The target was an ATP-binding protein from Streptomyces, possibly a single domain of it. Its site comprised an exposed strand, the loop leading into that strand, and the neighbouring helices.

Target sequence: MAHGPRAPREARRIARGVLEEAWRVGGETVDAMLLVVSELVTNAVEHARPHLSLRLHREHADRRIWISLTDGGPAAREGAWTASCAADEHGRGMAVIAALSAAHGTSTHPDGRATHWACLRTPA

Starting nanobody (VHH): QVQLVESGGGSVQAGGSLRLSCAASGSLSRFQQMAWFRQAPGKGREGVAVIGRGTSYADAVKGRFTISQDNAKNTLYLQMNSLKPEDTAMYYCAASNSYIIYLDGGFFPEYDYWGQGTQVTVSS

A model of the two together, with the target as the first chain:
């Protein structure tokens, strides 16, 4: 099981290294991407079963970065994190992801795992 | 089209060493992350070592195994020292176009490209 308070911070730290150091993404764009990372990881820690993996993918041709989080599926009977009845921060997290992303969505896998993804554009 | 071909497996006595190689059909720089996995008879495929921005190891092999790569030769390596009978397995090379960050446990086989494997057998 992921330990809740440390997972979003660790995810942001590692993602920042990839975005800034490996891919040299610019400052405001990095901040938006790290906010999306934080929201995806926080939602999974709060509402989903382990194990958690974060995938960062860069599409060079289209100047897009894909951020996805795969988890073990919903932890509660209330279902996916978008269906949580405690929507104050959860609902705000999805609104933040929607506002910052060119596209976003959720996929489920036959084995019960779920992937939550967002696509953001990078400047020229 | 990506091809990965492992070599260097064989039989060795406990305490011995082997170095596995994984030759890629193209430049390693196209991959964001590479890894070694292994599968013992009757068990699932488990992660052994990962190399990307840095390196990570399964607890069972820390201090004994070293992952490295030579970009000039387009080759990934696994140096295996102090081998034990429980290291007996088919070893697989894997590569990803994405960075994969594991937030709460082991290395899962989410990689894009796989070799056919090389057998390592460690006798007592």
């Amino acid at each position: 099981m992921a330990h809740g308070p440390r997972a979003p911070r660790e995810a942001r730290r590692i993602a920042r290294g990839v975005l800034e150091e490996a891919w040299r993404v610019g400052g405001e764009t990095v901040d938006a991407m790290l906010l999306v990372v934080s929201e995806l990881v926080t939602n999974a820690v709060e509402h989903a079963r382990p194990h958690l993996s974060l995938r960062l993918h860069r599409e060079h041709a289209d100047r897009r970065i894909w951020i996805s989080l795969t988890d073990g599926g919903p932890a509660a009977r209330e279902g996916a994190w978008t269906a949580s009845c405690a929507a104050d921060e959860h609902g705000r997290g999805m609104a933040v992801i929607a506002a910052l992303s060119a596209a976003h969505g959720t996929s489920t896998h036959p084995d019960g795992r779920a992937t939550h993804w967002a696509c953001l554009r990078t400047p020229a | 089209q990506v091809q990965l071909v492992e070599s260097g497996g064989g039989s060795v006595q406990a305490g011995g060493s082997l170095r596995l190689s994984c030759a890629a059909s193209g430049s390693l720089s196209r991959f964001q992350q590479m890894a070694w996995f292994r599968q013992a008879p009757g068990k699932g495929r488990e992660g052994v070592a990962v190399i990307g921005r840095g390196t990570s190891y399964a607890d069972a092999v820390k201090g004994r195994f070293t992952i490295s790569q030579d970009n000039a030769k387009n080759t990934l390596y696994l140096q295996m020292n102090s081998l034990k009978p429980e290291d007996t397995a088919m070893y697989y090379c894997a590569a990803s176009n994405s960075y994969i960050i594991y937030l709460d446990g082991g290395f899962f086989p989410e990689y894009d490209y796989w070799g056919q494997g090389t057998q390592v057998t460690v006798s007592s």

Residues are numbered sequentially along each chain, not by an antibody scheme. All structures and binding effects here, however plausible, were computed rather than measured.

At the start, the binder's CDR3 lay along the strand, with Tyr99, Ile101 and Leu103 making backbone hydrogen bonds to target Leu56, Leu54 and Leu52 respectively. From CDR2, Arg53 reached a target helix. Each round was compared with the reference, the best design up to that point. Mutated residues always belonged to the binder, 53 and 54 to CDR2 and the rest to CDR3.

In round 1, after Arg53 to Glu, Ser96 to Gly, Ile101 to Leu and Tyr102 to Gly, predicted affinity was much lower. The binder could not be placed reliably. Arg53 had formed a salt bridge with target Glu21, so an acid there may have been repelled, and the fit of Ile101 against target Ile14, Leu54 and Leu56 may also have suffered.

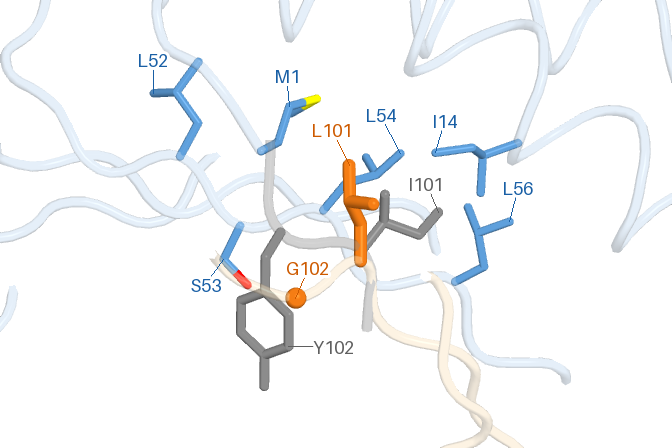
Ile101 to Leu and Tyr102 to Gly (old side chains gray, new orange) near target Ile14, Ser53 and Leu54 (blue). Here and below, any dashes link polar atoms that lie close in one sampled model; the text follows the consensus of the predictions, so the two can differ.

According to the structural model, Asp104 to Glu with Glu110 to Pro greatly decreased binding in round 2. No dependable complex emerged. Asp104 had hydrogen-bonded to target His51 and Leu52, and Glu110 to target Ser53 and, through its backbone, Arg55. Proline, being rigid and lacking an amide hydrogen, may have disrupted the latter bonds.

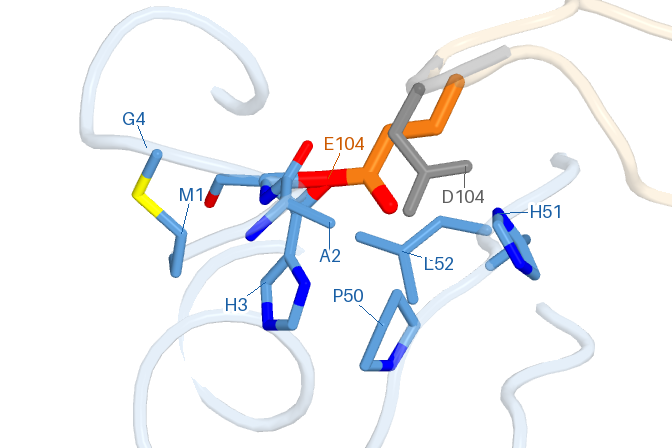
Asp104 to Glu beside target Ala2, His51 and Leu52.

Introduced in round 3, Arg53 to Tyr, Ser98 to Leu, Ile101 to Glu and Phe108 to Pro produced a large loss in predicted binding. The new contacts were uncertain. Plausible costs were a charge in the hydrophobic patch that had held Ile101, and removal of the Ser98 hydroxyl that had bonded to target Arg55 and His57.

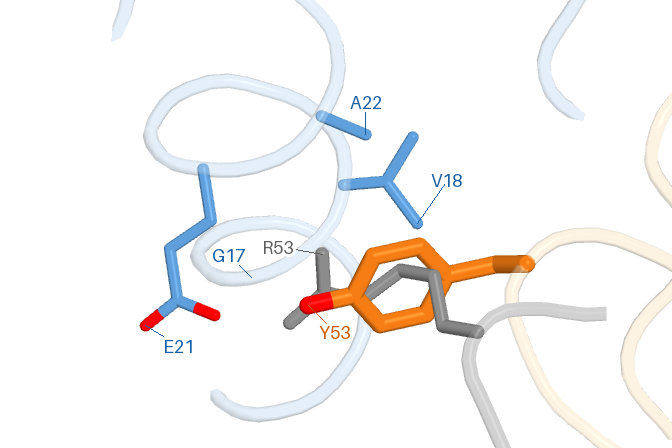
Arg53 to Tyr beside target Gly17, Val18 and Glu21.

After Phe108 to Leu and Glu110 to Asp in round 4, computed affinity was higher, and this design became the reference. Asp110 gave up the hydrogen bond to target Ser53 but gained a salt bridge with target Arg113. That pairing may have outweighed looser contact with target His51, which Leu108 only grazed and to which binder Asp104 lost a backbone hydrogen bond.

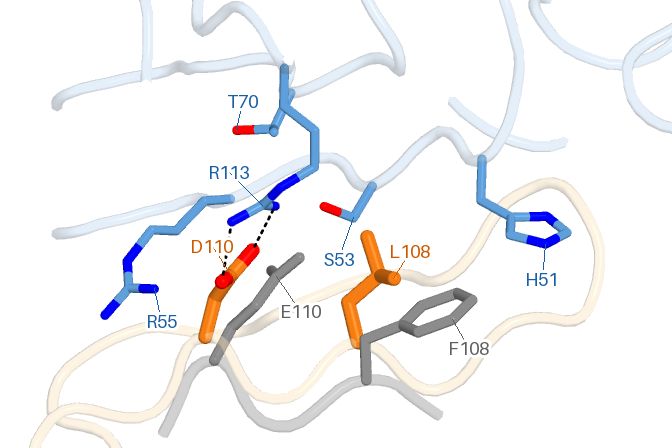
Glu110 to Asp and Phe108 to Leu near target His51, Ser53, Arg55 and Arg113.

In round 5, the model indicated that Ile100 to Asp with Asp104 to Tyr sharply decreased binding. Asp100 made a salt bridge with target Arg55 in place of isoleucine's nonpolar contact, perhaps a poor exchange. Tyr104 rested on target Pro50 instead of bonding to His51, and binder Tyr99 lost contact with target Ala22 and Trp23.

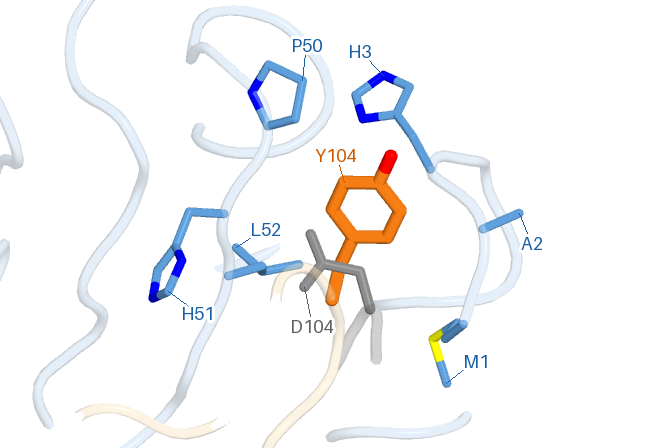
Asp104 to Tyr near target Pro50, His51 and Leu52.

Added to the reference in round 6, Ser98 to Tyr and Tyr99 to Ser produced a large predicted loss in binding. The complex could not be modelled with confidence. Serine was probably too small to cover target Val18, Ala22 and Trp23 as Tyr99 had, while tyrosine may not have reproduced the close hydrogen bonds of Ser98.

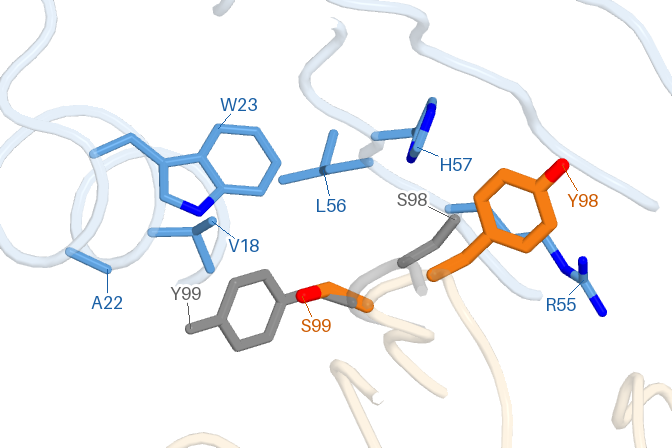
Ser98 to Tyr and Tyr99 to Ser near target Val18, Trp23, Arg55 and His57.

After Arg53 to His and Asp110 to Thr in round 7, expected affinity was lower. His53 hydrogen-bonded to target Gly17 and Glu21, and Thr110 kept the backbone bond to target Arg55. However, the salt bridges to target Glu21 and Arg113 were both gone, and either could have mattered.

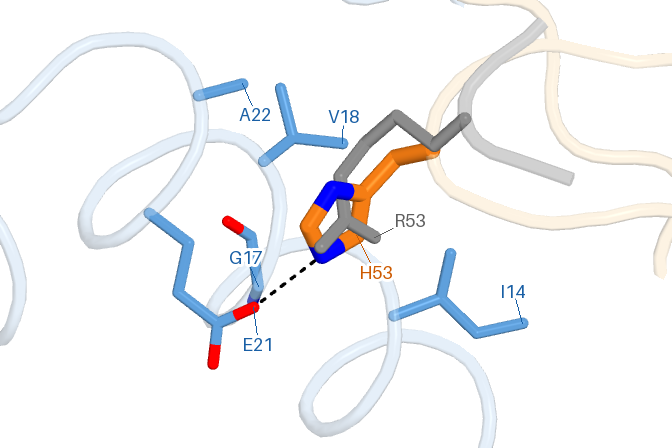
Arg53 to His against target Gly17, Val18 and Glu21.

As modelled in round 8, Ser96 to Pro, Tyr99 to Ala, Leu103 to Ile and Asp110 to Glu strongly decreased binding. No trustworthy placement was found. Alanine removed the ring that had lain on the target helix, and beta-branched isoleucine may have fitted poorly where Leu103 had nestled among target Ala11, Val41 and Leu52.

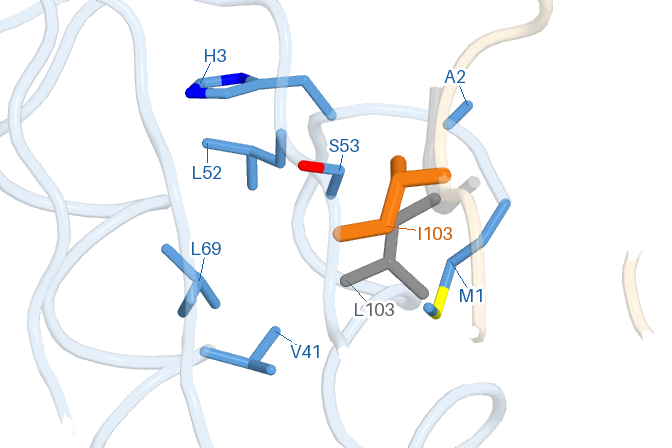
Leu103 to Ile near target Val41, Leu52 and Leu69.

Brought in at round 9, Ser98 to Asn and Leu103 to Met caused a steep loss in computed binding. The binding mode was unresolved. Each mutation kept the polar or hydrophobic character of its position, which hinted that shape mattered too, whether beside target Arg55 and His57 or in the pocket by target Val41.

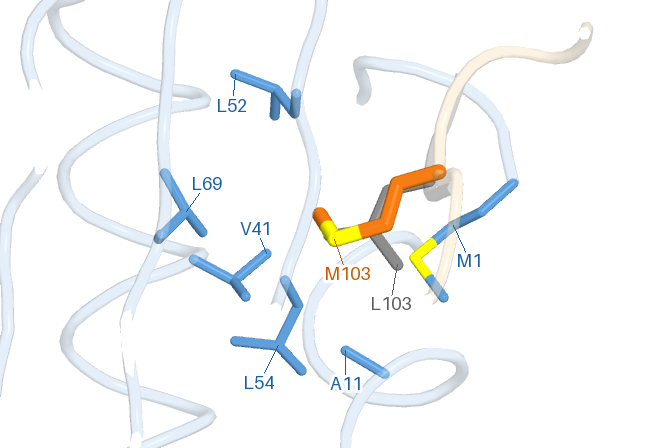
Leu103 to Met among target Ala11, Val41 and Leu52.

Following Asp104 to Ser and Asp110 to Glu in round 10, predicted affinity was about the same, and the reference stayed. Ser104 lost target His51 but still bonded to the backbone of target Leu52. Glu110 regained target Ser53 while keeping the Arg113 salt bridge. The two effects may have been small, or may have cancelled.

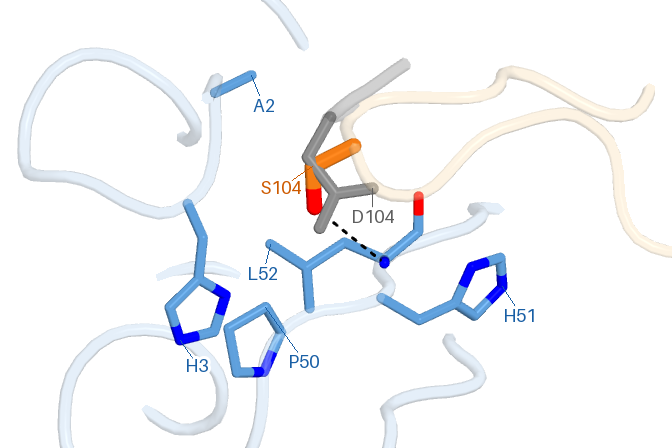
Asp104 to Ser beside target Ala2, His51 and Leu52.

According to the model, Leu103 to Asn with Asp104 to Asn greatly reduced binding in round 11. The variant had no reliable position on the target. A polar amide was probably ill suited to the hydrophobic pocket Leu103 had filled, and the negative charge beside target His51 was also removed.

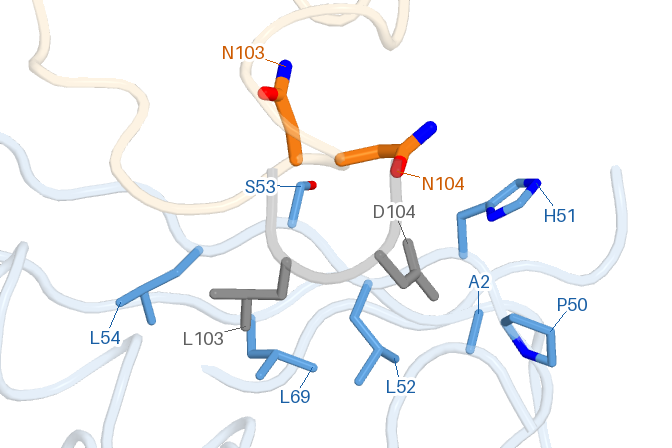
Leu103 to Asn and Asp104 to Asn, laid onto the earlier design's pose, near target His51, Leu52 and Leu54.

Placed in the reference in round 12, Tyr99 to Val and Leu103 to Tyr produced a loss in predicted binding. The strand pairing survived, and Tyr103 reached further, adding contacts that included target Met1 and Ala7. Val99 touched target Val18 but not Ala22 or Trp23, a deficit the wider reach of Tyr103 may not have repaid.

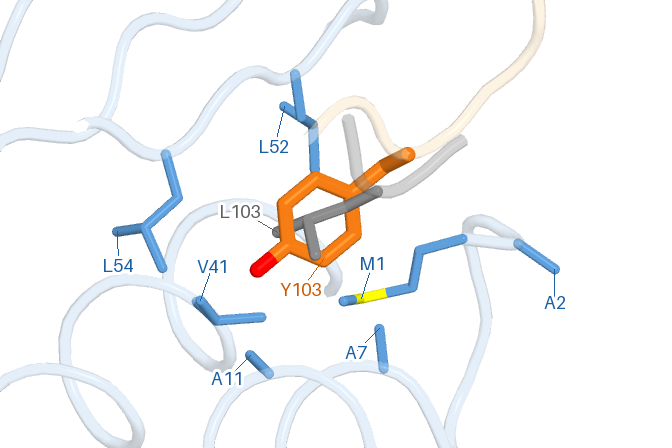
Leu103 to Tyr among target Met1, Ala7, Ala11 and Val41.

In round 13, after Arg53 to Tyr, Asn97 to Lys, Gly106 to Glu and Asp110 to Glu, modelled affinity was higher, and all four were carried forward. Tyr53 lay across target Ile14, Gly17 and Val18, replacing the Glu21 salt bridge with a hydrogen bond. Glu106 leaned on target His51, which glycine had only brushed, and Glu110 added a bond to target Ser53. Lys97, like the asparagine, hardly met target His57. No single mutation could be credited.

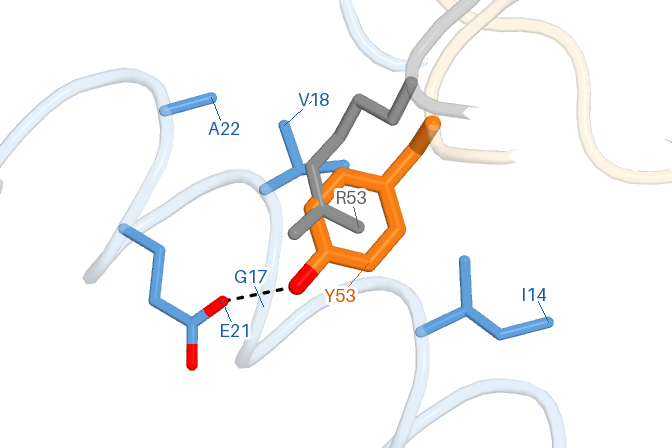
Arg53 to Tyr along target Ile14, Gly17, Val18 and Glu21.

In the model for round 14, Ser96 to Pro and Asp104 to Tyr decreased binding. Proline lost serine's hydrogen bond to target Arg55, and Tyr104 again left target His51 for Pro50. Bonds from binder Ser98 to target His57 and binder Glu110 to target Ser53 also vanished, suggesting that CDR3 had shifted.

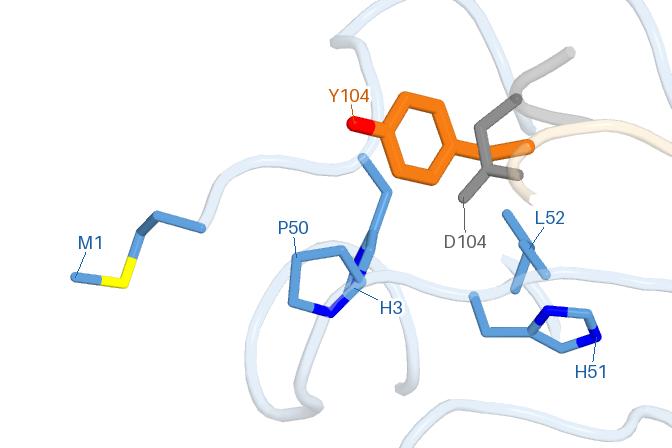
Asp104 to Tyr beside target His3, Pro50 and His51.

Introduced in round 15, Ile100 to Arg and Glu106 to Thr brought a large loss in expected binding. Thr106 kept the contact with target His51. Arg100 put a positive charge close to target Arg55, making repulsion a likely contributor, and that target residue lost its hydrogen bonds with binder Ser96 and Glu110.

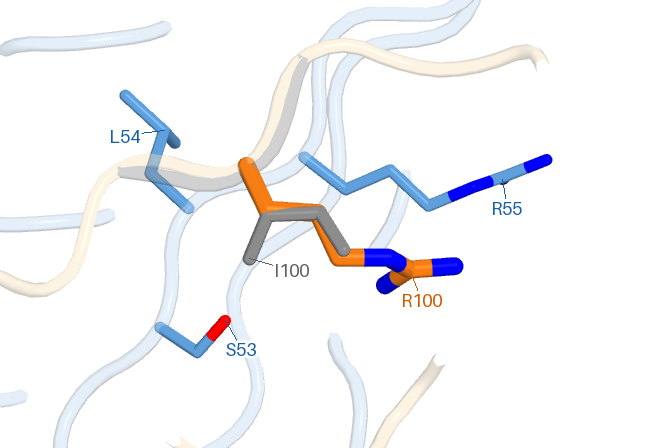
Ile100 to Arg near target Ser53, Leu54 and Arg55.

After Gly54 to Ile and Phe107 to Ile in round 16, predicted affinity was higher, giving a new reference. Neither original residue had a lasting target contact. Ile54 only skimmed target Ile14 and Ile107 made no steady contact, so the contacts did not explain the gain.

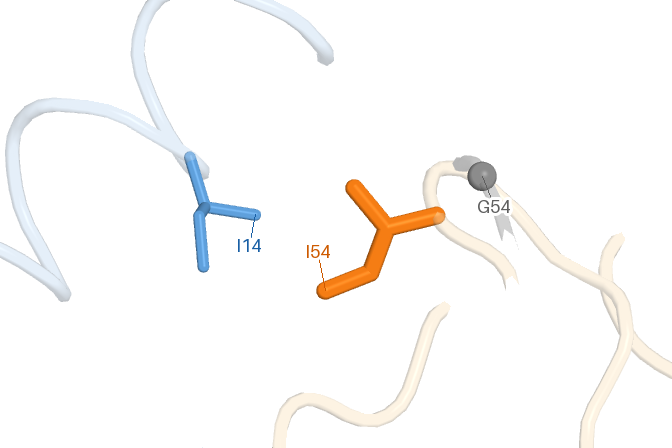
Gly54 to Ile near target Ile14.

By the structural model, Tyr53 to Trp, Ser98 to Asp, Tyr99 to Arg and Asp104 to Gly severely decreased binding in round 17. No credible arrangement was obtained. Among several possible causes, arginine brought charge to the nonpolar surface of target Val18, Ala22 and Trp23, and glycine removed the side chain that had bonded to target His51.

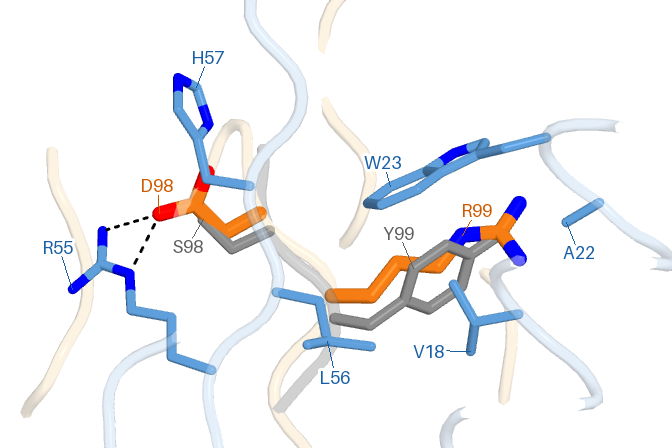
Tyr99 to Arg and Ser98 to Asp near target Val18, Trp23, Arg55 and His57.

Added in round 18, Tyr53 to His and Ser98 to Leu produced a large loss in computed binding. His53 preserved tyrosine's contacts with target Gly17, Val18 and Glu21. Leu98 still touched target Arg55 and His57 but no longer hydrogen-bonded to them, and binder Ser96 lost its bond to Arg55. These losses seemed the likelier cause, despite a new salt bridge from binder Glu110 to that arginine.

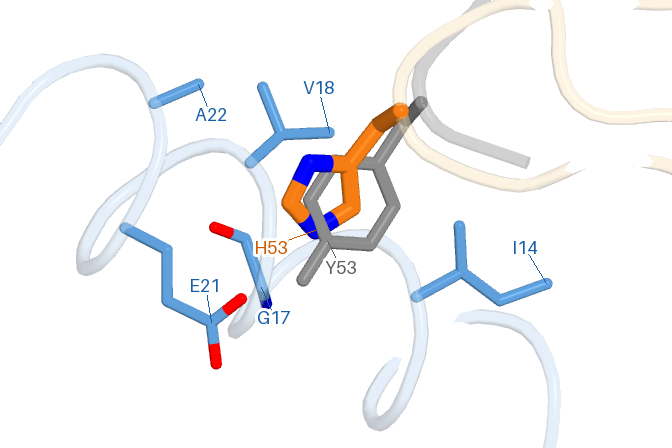
Tyr53 to His against target Gly17, Val18 and Glu21.

The best design came from round 16 and was predicted to bind far better than the start. It carried Arg53 to Tyr, Gly54 to Ile, Asn97 to Lys, Gly106 to Glu, Phe107 to Ile and Phe108 to Leu, with position 110 back at Glu.

Final sequence: QVQLVESGGGSVQAGGSLRLSCAASGSLSRFQQMAWFRQAPGKGREGVAVIGYITSYADAVKGRFTISQDNAKNTLYLQMNSLKPEDTAMYYCAASKSYIIYLDGEILPEYDYWGQGTQVTVSS

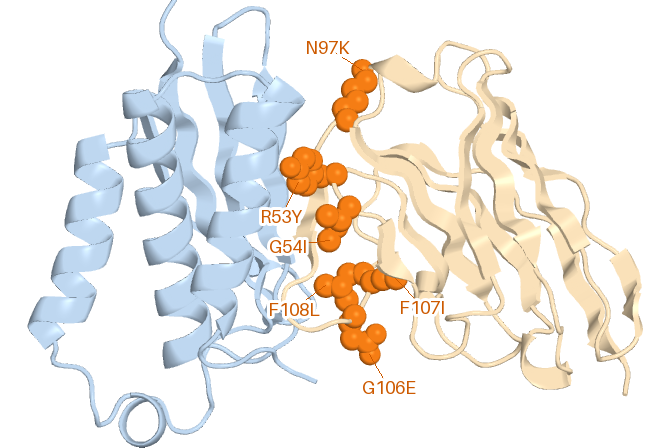
The whole final complex, with the target pale blue, the binder pale orange and side chains that differ from the start as orange spheres.

The predictions favored a binder whose CDR3 paired with the target strand and kept its hydrophobic side chains: aromatic Tyr99 on target Val18, Ala22 and Trp23, Ile101 on target Ile14 and Leu54, and Leu103 among target Ala11, Val41 and Leu52. Around target Arg55, they favored small hydroxyl residues at binder positions 96 and 98 and nonpolar isoleucine at 100. At the edges, they preferred an acid at 110 reaching target Arg113, tyrosine at 53 on the helix, and a small polar residue at 104.

Because mutations always came in groups, each preference was an inference. The predictions disfavored designs with either charge at binder position 100, a larger residue at 98, proline in CDR3, histidine at 53, tyrosine at 104, or any tested replacement at 99, 101 or 103, even a conservative one.